Target, a Sce7726 family protein from Bacillota: MKKFDTYMVNKIFTVPYLDRMISEDSIPDTFFECVRRYVKTDDATIGEAISEIYHFMNYEYRNEYYYKNTILNQLLIKKHDLYNTAALTELPIGDSKADFIMINGRGVVYEIKTDLDNLIRLENQLKDYYKVFSYIYVVVGNKQLPHVKEFLKDQKVGIYELTASGRLICRKKAFYNRDNLSYEAMFQVLRKAEFESIILKHFHKLPEVNSFQYYRECKKWLERINIVTLQKDVMKCLKARTLMLIENKLEEKVPYELRFYAYFSKKISTNYQDIDKLWNARMEG

Starting minibinder: GDDDDIKHERTKAFIRAILSMLRYIRQIARDKDLTSEEIKEMIKILKKMLKRVKYKKSKSNDENKEVLEVLEVKIYILLVILFRKRREKKDD

The two are predicted to dock like this:
């Protein structure tokens, strides 16, 4: 039985790595090494190799890509929400970075804790996320579930379990919490054009001050908006970043294992032909 | 029923048309050195589009209303970009 190399597999299942596999004439040596270790099929296509490695991850170590891809497939795509629901990943909030966010009218944070993660930073992460979001789930595997349930027992934070069979099950429902909303945090998550768009919507003009004072003045104008109303505008701006709006072909055209990648990549075509080409490519040498 | 499916497809067609026009306006604003008069005309077009989106939203179910609100955000962002270009032209 070969020892599972978490570094190698974690590196392969990233947007930048998969973008390179699509755009380059040659497959990285690290991918061939992973194939040699974990893929039994002698004449595997790239797609068959990826699928076997992904399946092996379920038994050995479900990394952040595995969790994010499962959330995307089971909570976003399966519910037919791509038309009106957007996902974001790695959103900086305060001193923390939210792993996965879904927005369909309300924003929901999904904070992932894999079997190798500890919970030391979780309390501070949740405190940061509540500055902008009112619904938070922690997503954990079956091994961490009992500890996380006790840790979050009296909190409004919900819990999803990624079961041994690879299904996401809600074990505790998230409750609405607006008590810690922060104008500063909401201003900081917005891009310049986004907070300007909110100002223009509410005030019909932008601040007329020098560039040195401009950001501070914009923040002051946002603080005149009711904080819950501002949060709704922030959610709409975040949703606008990634909402597909058009008939999606993601589920139809993209293999399960690569749907997270395909959703977030900025380098693949909207008809997903690049993925189909990679998936069916033969390995040479 | 079938009537709801037709309304949903008509709303999607409206959304595609607005997105296509926003893409076109954004490309021109990025690639062309616009005159002050061209910028003013593009702002008028965007304000008209915003009124159309708001009207369509008022007639739409909750699902389509939320999507149309995203279009409003995109229109406001492009208005912000054009207001900045207009100010730069006055400073030149």
């Amino acid at each position: 039985m070969k020892k599972f190399d978490t570094y190698m597999v974690n590196k392969i299942f990233t947007v930048p790595y998969l973008d390179r596999m699509i755009s380059e004439d040659s497959i990285p040596d690290t991918f061939f090494e992973c194939v040699r270790r974990y893929v039994k099929t002698d004449d595997a296509t790239i797609g068959e190799a990826i699928s076997e490695i992904y399946h092996f991850m379920n038994y050995e170590y479900r990394n952040e890509y595995y969790y994010k891809n499962t959330i995307l497939n089971q909570l976003l795509i399966k519910k037919h929400d791509l038309y009106n629901t957007a996902a974001l990943t790695e959103l900086p909030i305060g001193d923390s970075k939210a792993d996965f966010i879904m927005i369909n009218g309300r924003g929901v944070v999904y904070e992932i804790k894999t079997d190798l993660d500890n919970l030391i930073r979780l309390e501070n992460q949740l405190k940061d996320y509540y500055k902008v979001f009112s619904y938070i789930y922690v997503v954990v595997g079956n091994k961490q579930l009992p500890h996380v349930k006790e840790f979050l027992k009296d909190q409004k934070v919900g819990i999803y379990e990624l079961t041994a069979s690879g299904r996401l099950i809600c074990r505790k429902k998230a409750f609405y919490n607006r008590d810690n909303l922060s104008y500063e945090a909401m201003f900081q998550v917005l891009r310049k054009a986004e907070f300007e768009s909110i100002i223009l919507k509410h005030f019909h003009k932008l601040p007329e001050v020098n560039s040195f004072q401009y950001y501070r003045e914009c923040k002051k104008w946002l603080e005149r908006i009711n904080i819950v109303t501002l949060q709704k505008d922030v959610m709409k701006c975040l949703k606008a970043r990634t909402l597909m709006l058009i008939e999606n072909k993601l589920e139809e055209k993209v293999p399960y294992e690569l749907r997270f990648y395909a959703y977030f990549s900025k380098k693949i075509s909207t008809n997903y032909q690049d993925i189909d080409k990679l998936w069916n490519a033969r390995m040479e040498g | 029923g079938d009537d709801d499916d037709i309304k949903h497809e008509r709303t999607k067609a409206f959304i595609r048309a607005i997105l296509s026009m926003l893409r076109y306006i954004r490309q021109i604003a990025r690639d062309k050195d616009l005159t002050s008069e061209e910028i003013k005309e593009m702002i008028k077009i965007l304000k008209k589009m915003l009124k159309r989106v708001k009207y369509k939203k008022s007639k739409s179910n909750d699902e389509n209303k939320e999507v149309l609100e995203v279009l409003e955000v995109k229109i406001y962002i492009l208005l912000v970009i054009l207001f900045r270009k207009r100010r730069e032209k006055k400073d030149d």

All structures and binding outcomes here are computational estimates, and none has been measured.

## Round 1

Should K32P+K47Y+Y76R be made, predicted recognition of the target stays about the same, and the starting design is kept. On binder helix 3, Arg76 lies against target Ser197, Leu200 and Lys201 as tyrosine did, probably because it is long enough to cover them. Binder Tyr47 only grazes Leu200, and loop residue Pro32 makes no contact.

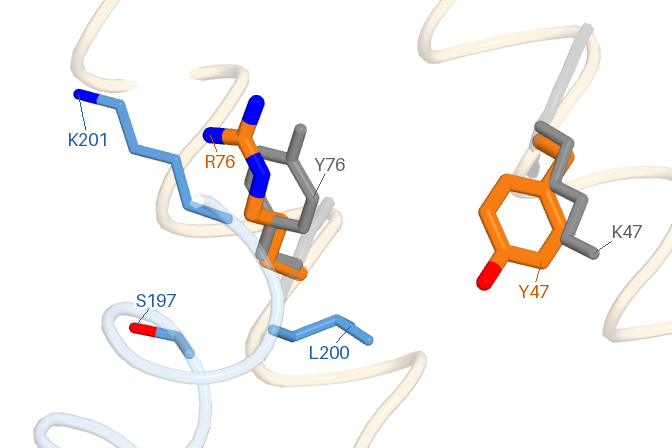
Y76R and K47Y near target Ser197, Leu200 and Lys201, with old side chains gray, new ones orange and target residues blue. Dashes in these pictures mark polar contacts in a single prediction; the text follows the consensus of the predictions, so the two can differ.

## Round 2

If K12I+R16F+Y76N is made, the binder is predicted to bind worse. On helix 1, Ile12 still meets target Tyr83, and Phe16 settles against target Ile246. The short Asn76, however, loses Leu200 and Lys201 and only brushes Ser197, a plausible cause of the decline.

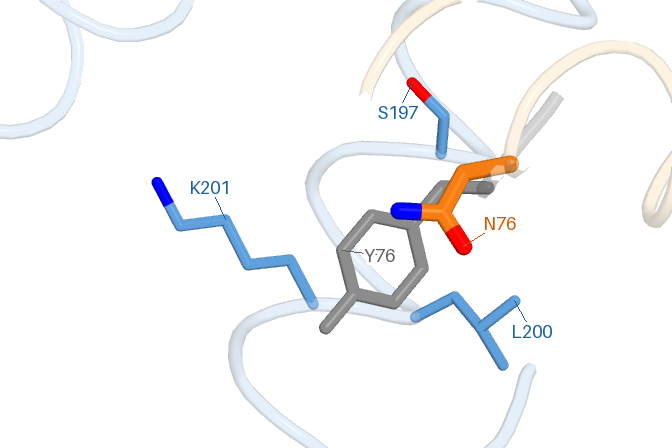
Y76N with target Ser197, Leu200 and Lys201.

## Round 3

With E66Q+K74R+Y76Q, computed binding comes out weaker than for the best design so far. Binder Gln66 trades a salt bridge to target Lys239 for a hydrogen bond, while Arg74 adds a bond to the target's Leu243 backbone. Gln76 loses the same contacts as asparagine, again implicating that position.

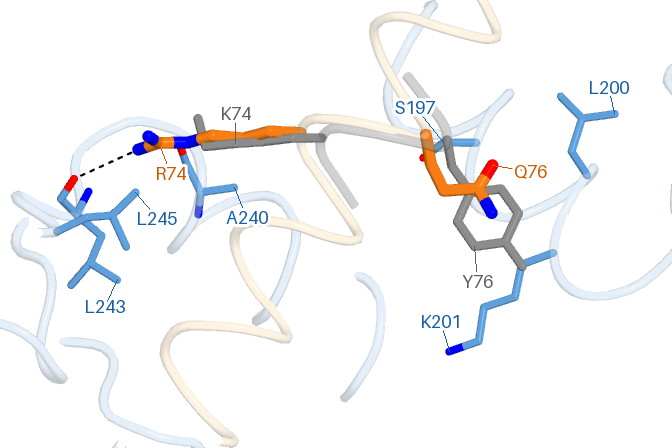
K74R and Y76Q with target Ser197, Leu200, Lys201, Ala240, Leu243 and Leu245.

## Round 4

The binder with K12R+R16F+E63K+E66Q is predicted to outbind the best design so far, and all four edits are carried forward. On helix 3, Lys63 forms a salt bridge with target Asp81, plausibly suiting that acidic loop residue better than glutamate did. Gln66 leaves target Lys239 to hydrogen-bond with Asn84. Binder Arg12 keeps contact with target Tyr83, and Phe16 has no lasting partner. No single edit can be credited.

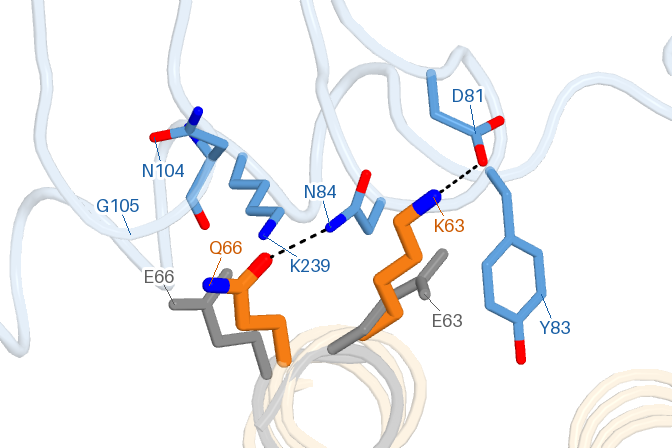
E63K and E66Q with target Asp81, Tyr83, Asn84 and Lys239.

## Round 5

The V73A+F83L+R84E variant shows poorer predicted binding. Shrinking binder Val73 to alanine gives up target Cys237 and Ala240, likely leaving a gap between the helices. Binder Leu83 retains target Leu200. Binder Glu84 removes a positive charge near target Lys192 but finds no partner.

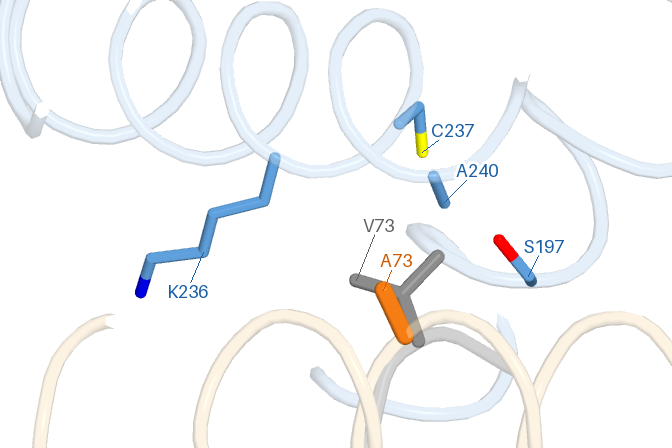
V73A with target Lys236, Cys237 and Ala240.

## Round 6

The modelled interface after D4Q+A17R+R26K is plausibly as stable as before, and the edits are not kept. None of these helix 1 positions engages the target with either side chain.

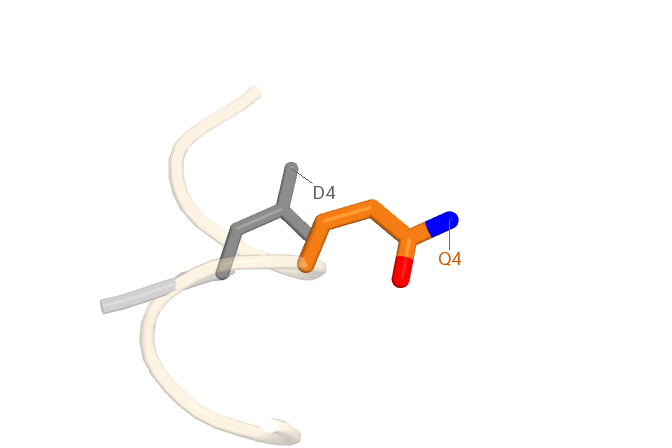
D4Q, with no target residue close enough to draw.

## Round 7

Should N64I+V67I+E69P be made, predicted recognition deteriorates. Binder Ile64 cannot supply asparagine's hydrogen bond to target Tyr83, and Ile67 exchanges target Asn84 for Leu245. Pro69 still touches target Lys236 but may strain helix 3. The binder's links from Lys63 to Asp81 and Gln66 to Asn84 also disappear, suggesting a looser hold on this loop.

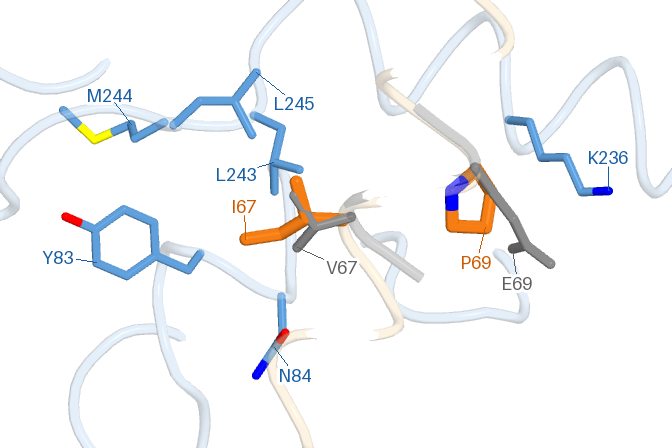
V67I and E69P with target Tyr83, Asn84, Lys236 and Leu245.

## Round 8

If I15L+L19F+I77E+L79E is made, the binder is expected to bind far worse. Binder Phe19 gains target Met244 and Leu245, while Leu15 remains peripheral. Glu77 replaces a nonpolar contact with target Ala193 by a charge near Glu194, and Glu79 puts another beside Leu200. These unpaired carboxylates are probably costly, and the salt bridge to target Asp81 is lost too.

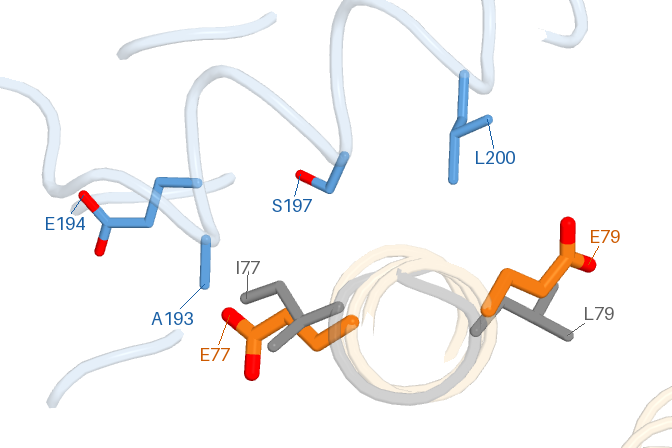
I77E and L79E with target Ala193, Glu194, Ser197 and Leu200.

## Round 9

With K63R+E69Q+I77R, predicted binding comes out much weaker. Binder Arg63 preserves the salt bridge to target Asp81, and Gln69 still meets Lys236, though Gln66 switches from Asn84 to Lys239. Arg77 only skims target Ala193, Ser197 and Ala240. Together with Glu77, this suggests the site disfavors charge of either sign.

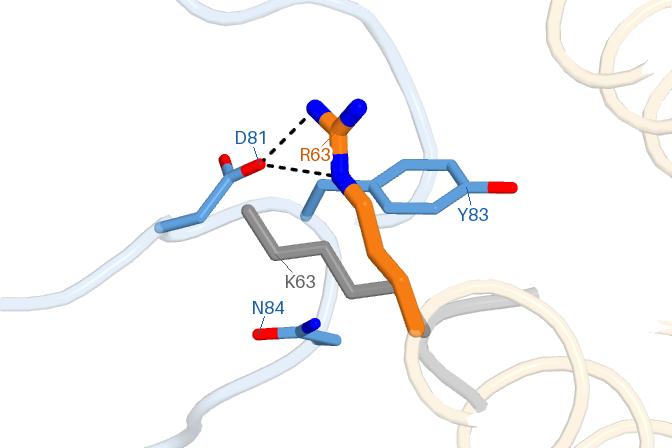
K63R with target Asp81, Tyr83 and Asn84.

## Round 10

The binder with Q66K+E69S+K74F falls far short of the best design so far in predicted binding. Binder Lys66 loses the hydrogen bond to target Asn84 and may be repelled by nearby Lys239. Ser69 touches target Lys236 without offering a countercharge, and Phe74 gives up lysine's bond to the Ala240 backbone.

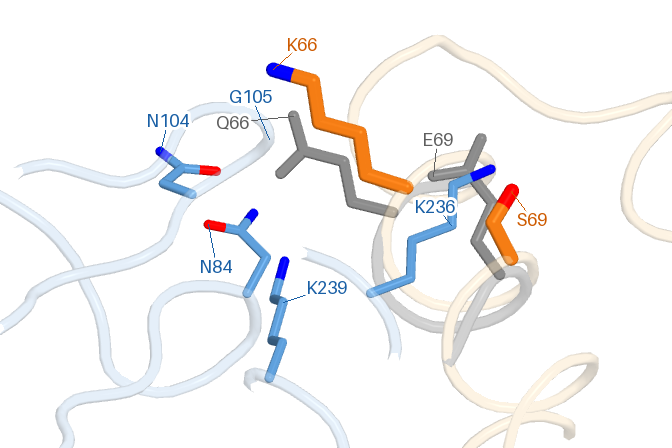
Q66K and E69S with target Asn84, Asn104, Lys236 and Lys239.

## Round 11

The R12E+V70E+V73F+F83Y variant shows much poorer predicted binding. It cannot be placed reliably on the target, so its contacts are unknown. Binder Val70 and Val73 had fitted around target Ala240, with Leu243 and Cys237 alongside, a snug surface probably ill suited to a charge or a bulky ring.

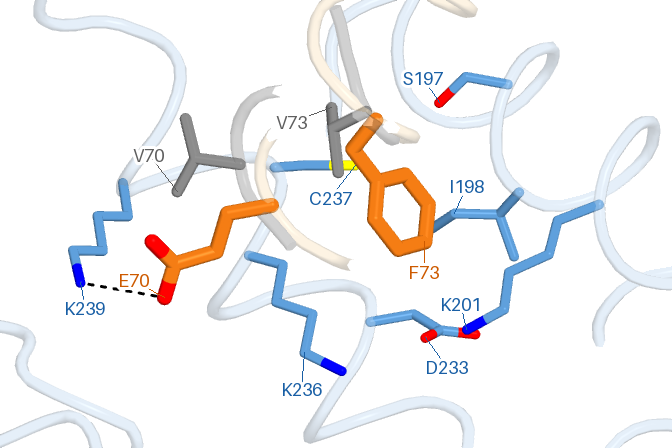
V73F and V70E with target Lys236, Cys237 and Lys239.

## Round 12

The modelled interface after I43M+N64D+F83I is plausibly more stable, and this variant becomes the best design so far. Late in helix 3, binder Ile83 keeps target Leu200 and adds Leu206, extending the hydrophobic contact. Asp64 preserves the hydrogen bond to target Tyr83, which binder His8 and Ile15 now rejoin. Met43, on helix 2, makes no contact. The edits' separate contributions are unresolved.

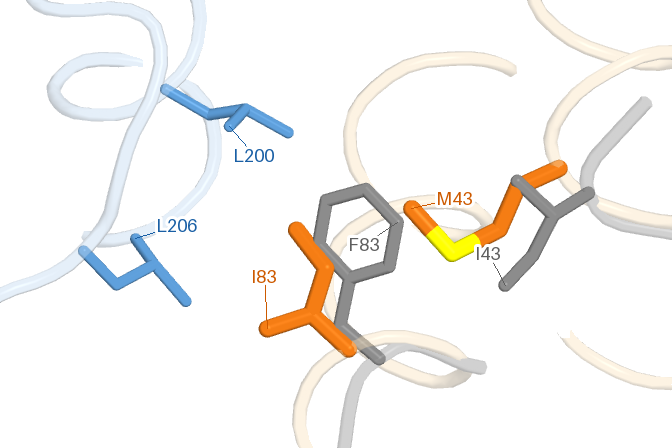
F83I and I43M, with target Leu200 and Leu206.

## Round 13

Should E69K+V70A+Y76S+R84I be made, predicted recognition deteriorates sharply. Binder Lys69 forfeits glutamate's salt bridge to target Lys236. Ala70 keeps target Leu243 but loses Lys239, Ala240 and Leu245, while Ser76 no longer reaches Leu200 or Lys201. These losses evidently outweigh binder Ile84's new contact with target Glu196.

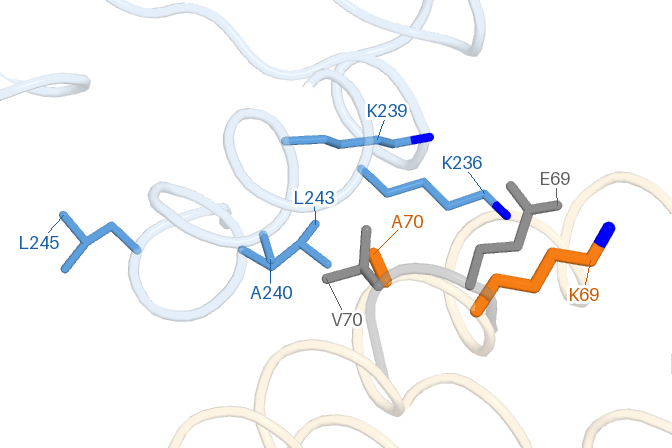
V70A and E69K with target Lys236, Lys239, Ala240, Leu243 and Leu245.

## Round 14

If D2T+H8D+S36L+Y55A is made, the binder is predicted to bind about equally well, and the edits are not kept. Binder positions 2, 36 and 55 make no contact. Asp8 loses histidine's contact with target Tyr83, as does binder Ile15, so these helix 1 contacts seem dispensable.

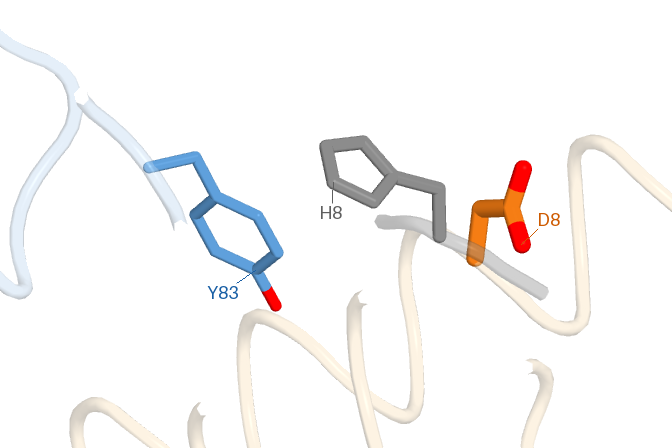
H8D with target Tyr83.

## Round 15

With T11Y+R12N+Y76Q+V80K, computed binding comes out far weaker, and no dependable bound structure emerges. Binder Asn12 cannot form Arg12's salt bridge to target Glu247, and Gln76 repeats an earlier shortening. Lys80 may also crowd the place where valine met target Glu196, Ser197 and Leu200.

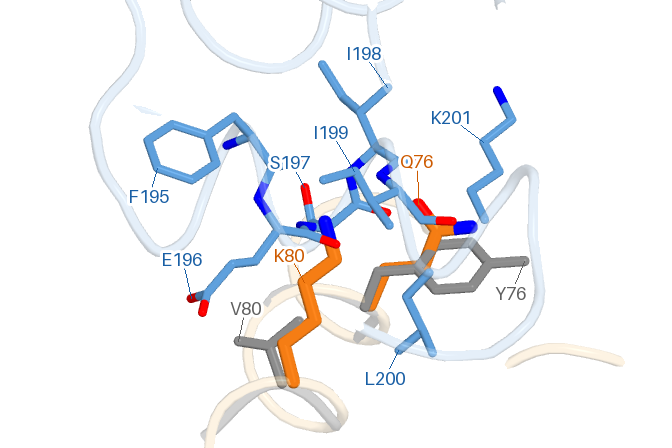
V80K and Y76Q laid onto the earlier design's pose, with target Glu196, Ser197, Leu200 and Lys201.

## Round 16

The binder with L19Y+L71Y+K74R+I77T roughly matches the best design so far in predicted binding and does not replace it. Binder Tyr19 retains target Leu245, Tyr71 makes no contact, and Arg74 hydrogen-bonds to the target backbone at Ala240 and Leu243. Thr77 only brushes target Ala193 and Ser197, yet seems tolerated, perhaps because it is compact and uncharged.

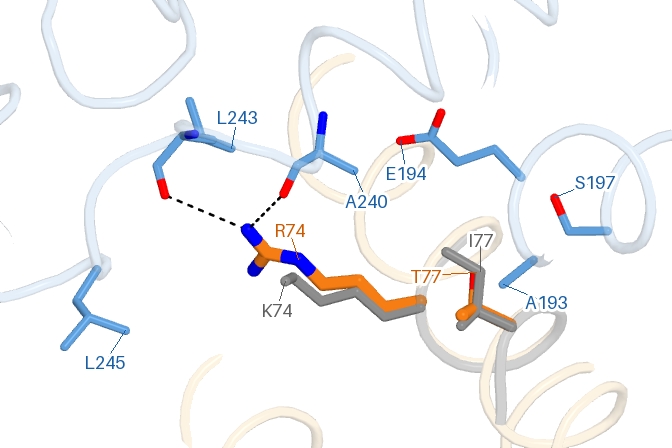
K74R and I77T with target Ala193, Ser197, Ala240 and Leu243.

## Round 17

The Q66R+Y76D+R87I variant shows far poorer predicted binding. Binder Arg66 loses the hydrogen bond to target Asn84, and Asp76 loses Leu200 and Lys201. Ile87 abandons arginine's salt bridge to target Glu208 and its bonds to the Leu206 and Pro207 backbone, so the interface probably weakens at both ends and in the middle.

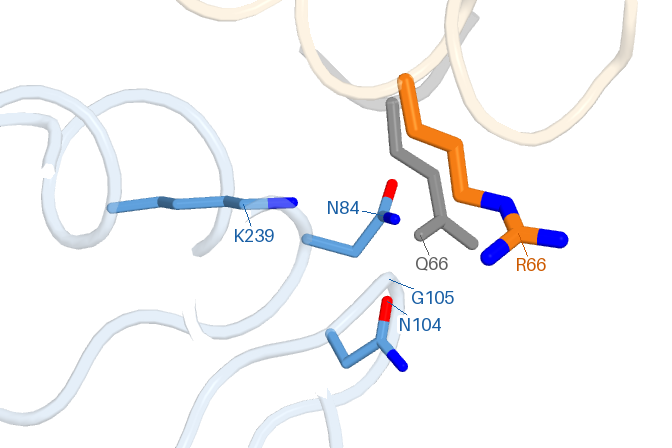
Q66R with target Asn84, Asn104 and Lys239.

## What the predictions favor

The best design overall comes from round 12 and carries K12R+R16F+I43M+E63K+N64D+E66Q+F83I.

Final sequence: GDDDDIKHERTRAFIFAILSMLRYIRQIARDKDLTSEEIKEMMKILKKMLKRVKYKKSKSNDKDKQVLEVLEVKIYILLVILIRKRREKKDD

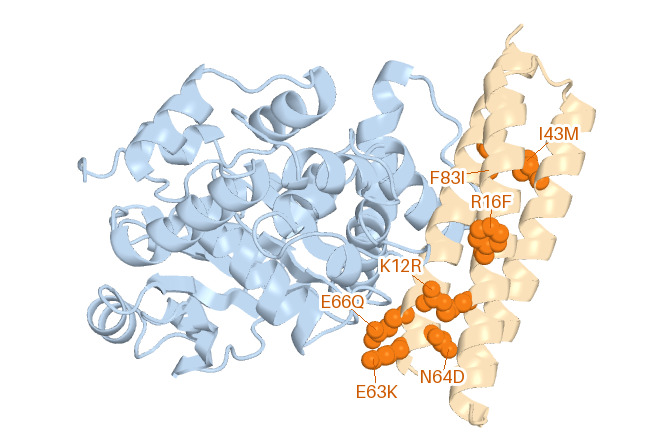
The final complex, with the target pale blue, the binder pale orange and side chains changed from the start as orange spheres.

Every variant combines several edits, so preferences at single positions are inferences. Binder helix 3 carries most of the interface. The predictions favor valines at 70 and 73 around target Ala240, a compact uncharged residue at 77 by Ala193, and nonpolar Val80 and Ile83 against Leu200. Binder position 76 appears to need a long side chain, tyrosine or arginine, spanning target Ser197, Leu200 and Lys201.

Around this core, the favored design pairs binder Lys63 with target Asp81, Glu69 with Lys236, Arg87 with Glu208 and Arg12 with Glu247. Binder Asp64 and Gln66 hydrogen-bond to target Tyr83 and Asn84, while lysine or arginine serves at binder position 74.

The predictions argue against shorter polar residues at binder position 76, smaller or bulkier replacements for Val73, shrinking Val70, charge at 70, 77 or 80, a positive residue at 66, and removing Glu69. Edits confined to positions away from the interface change little.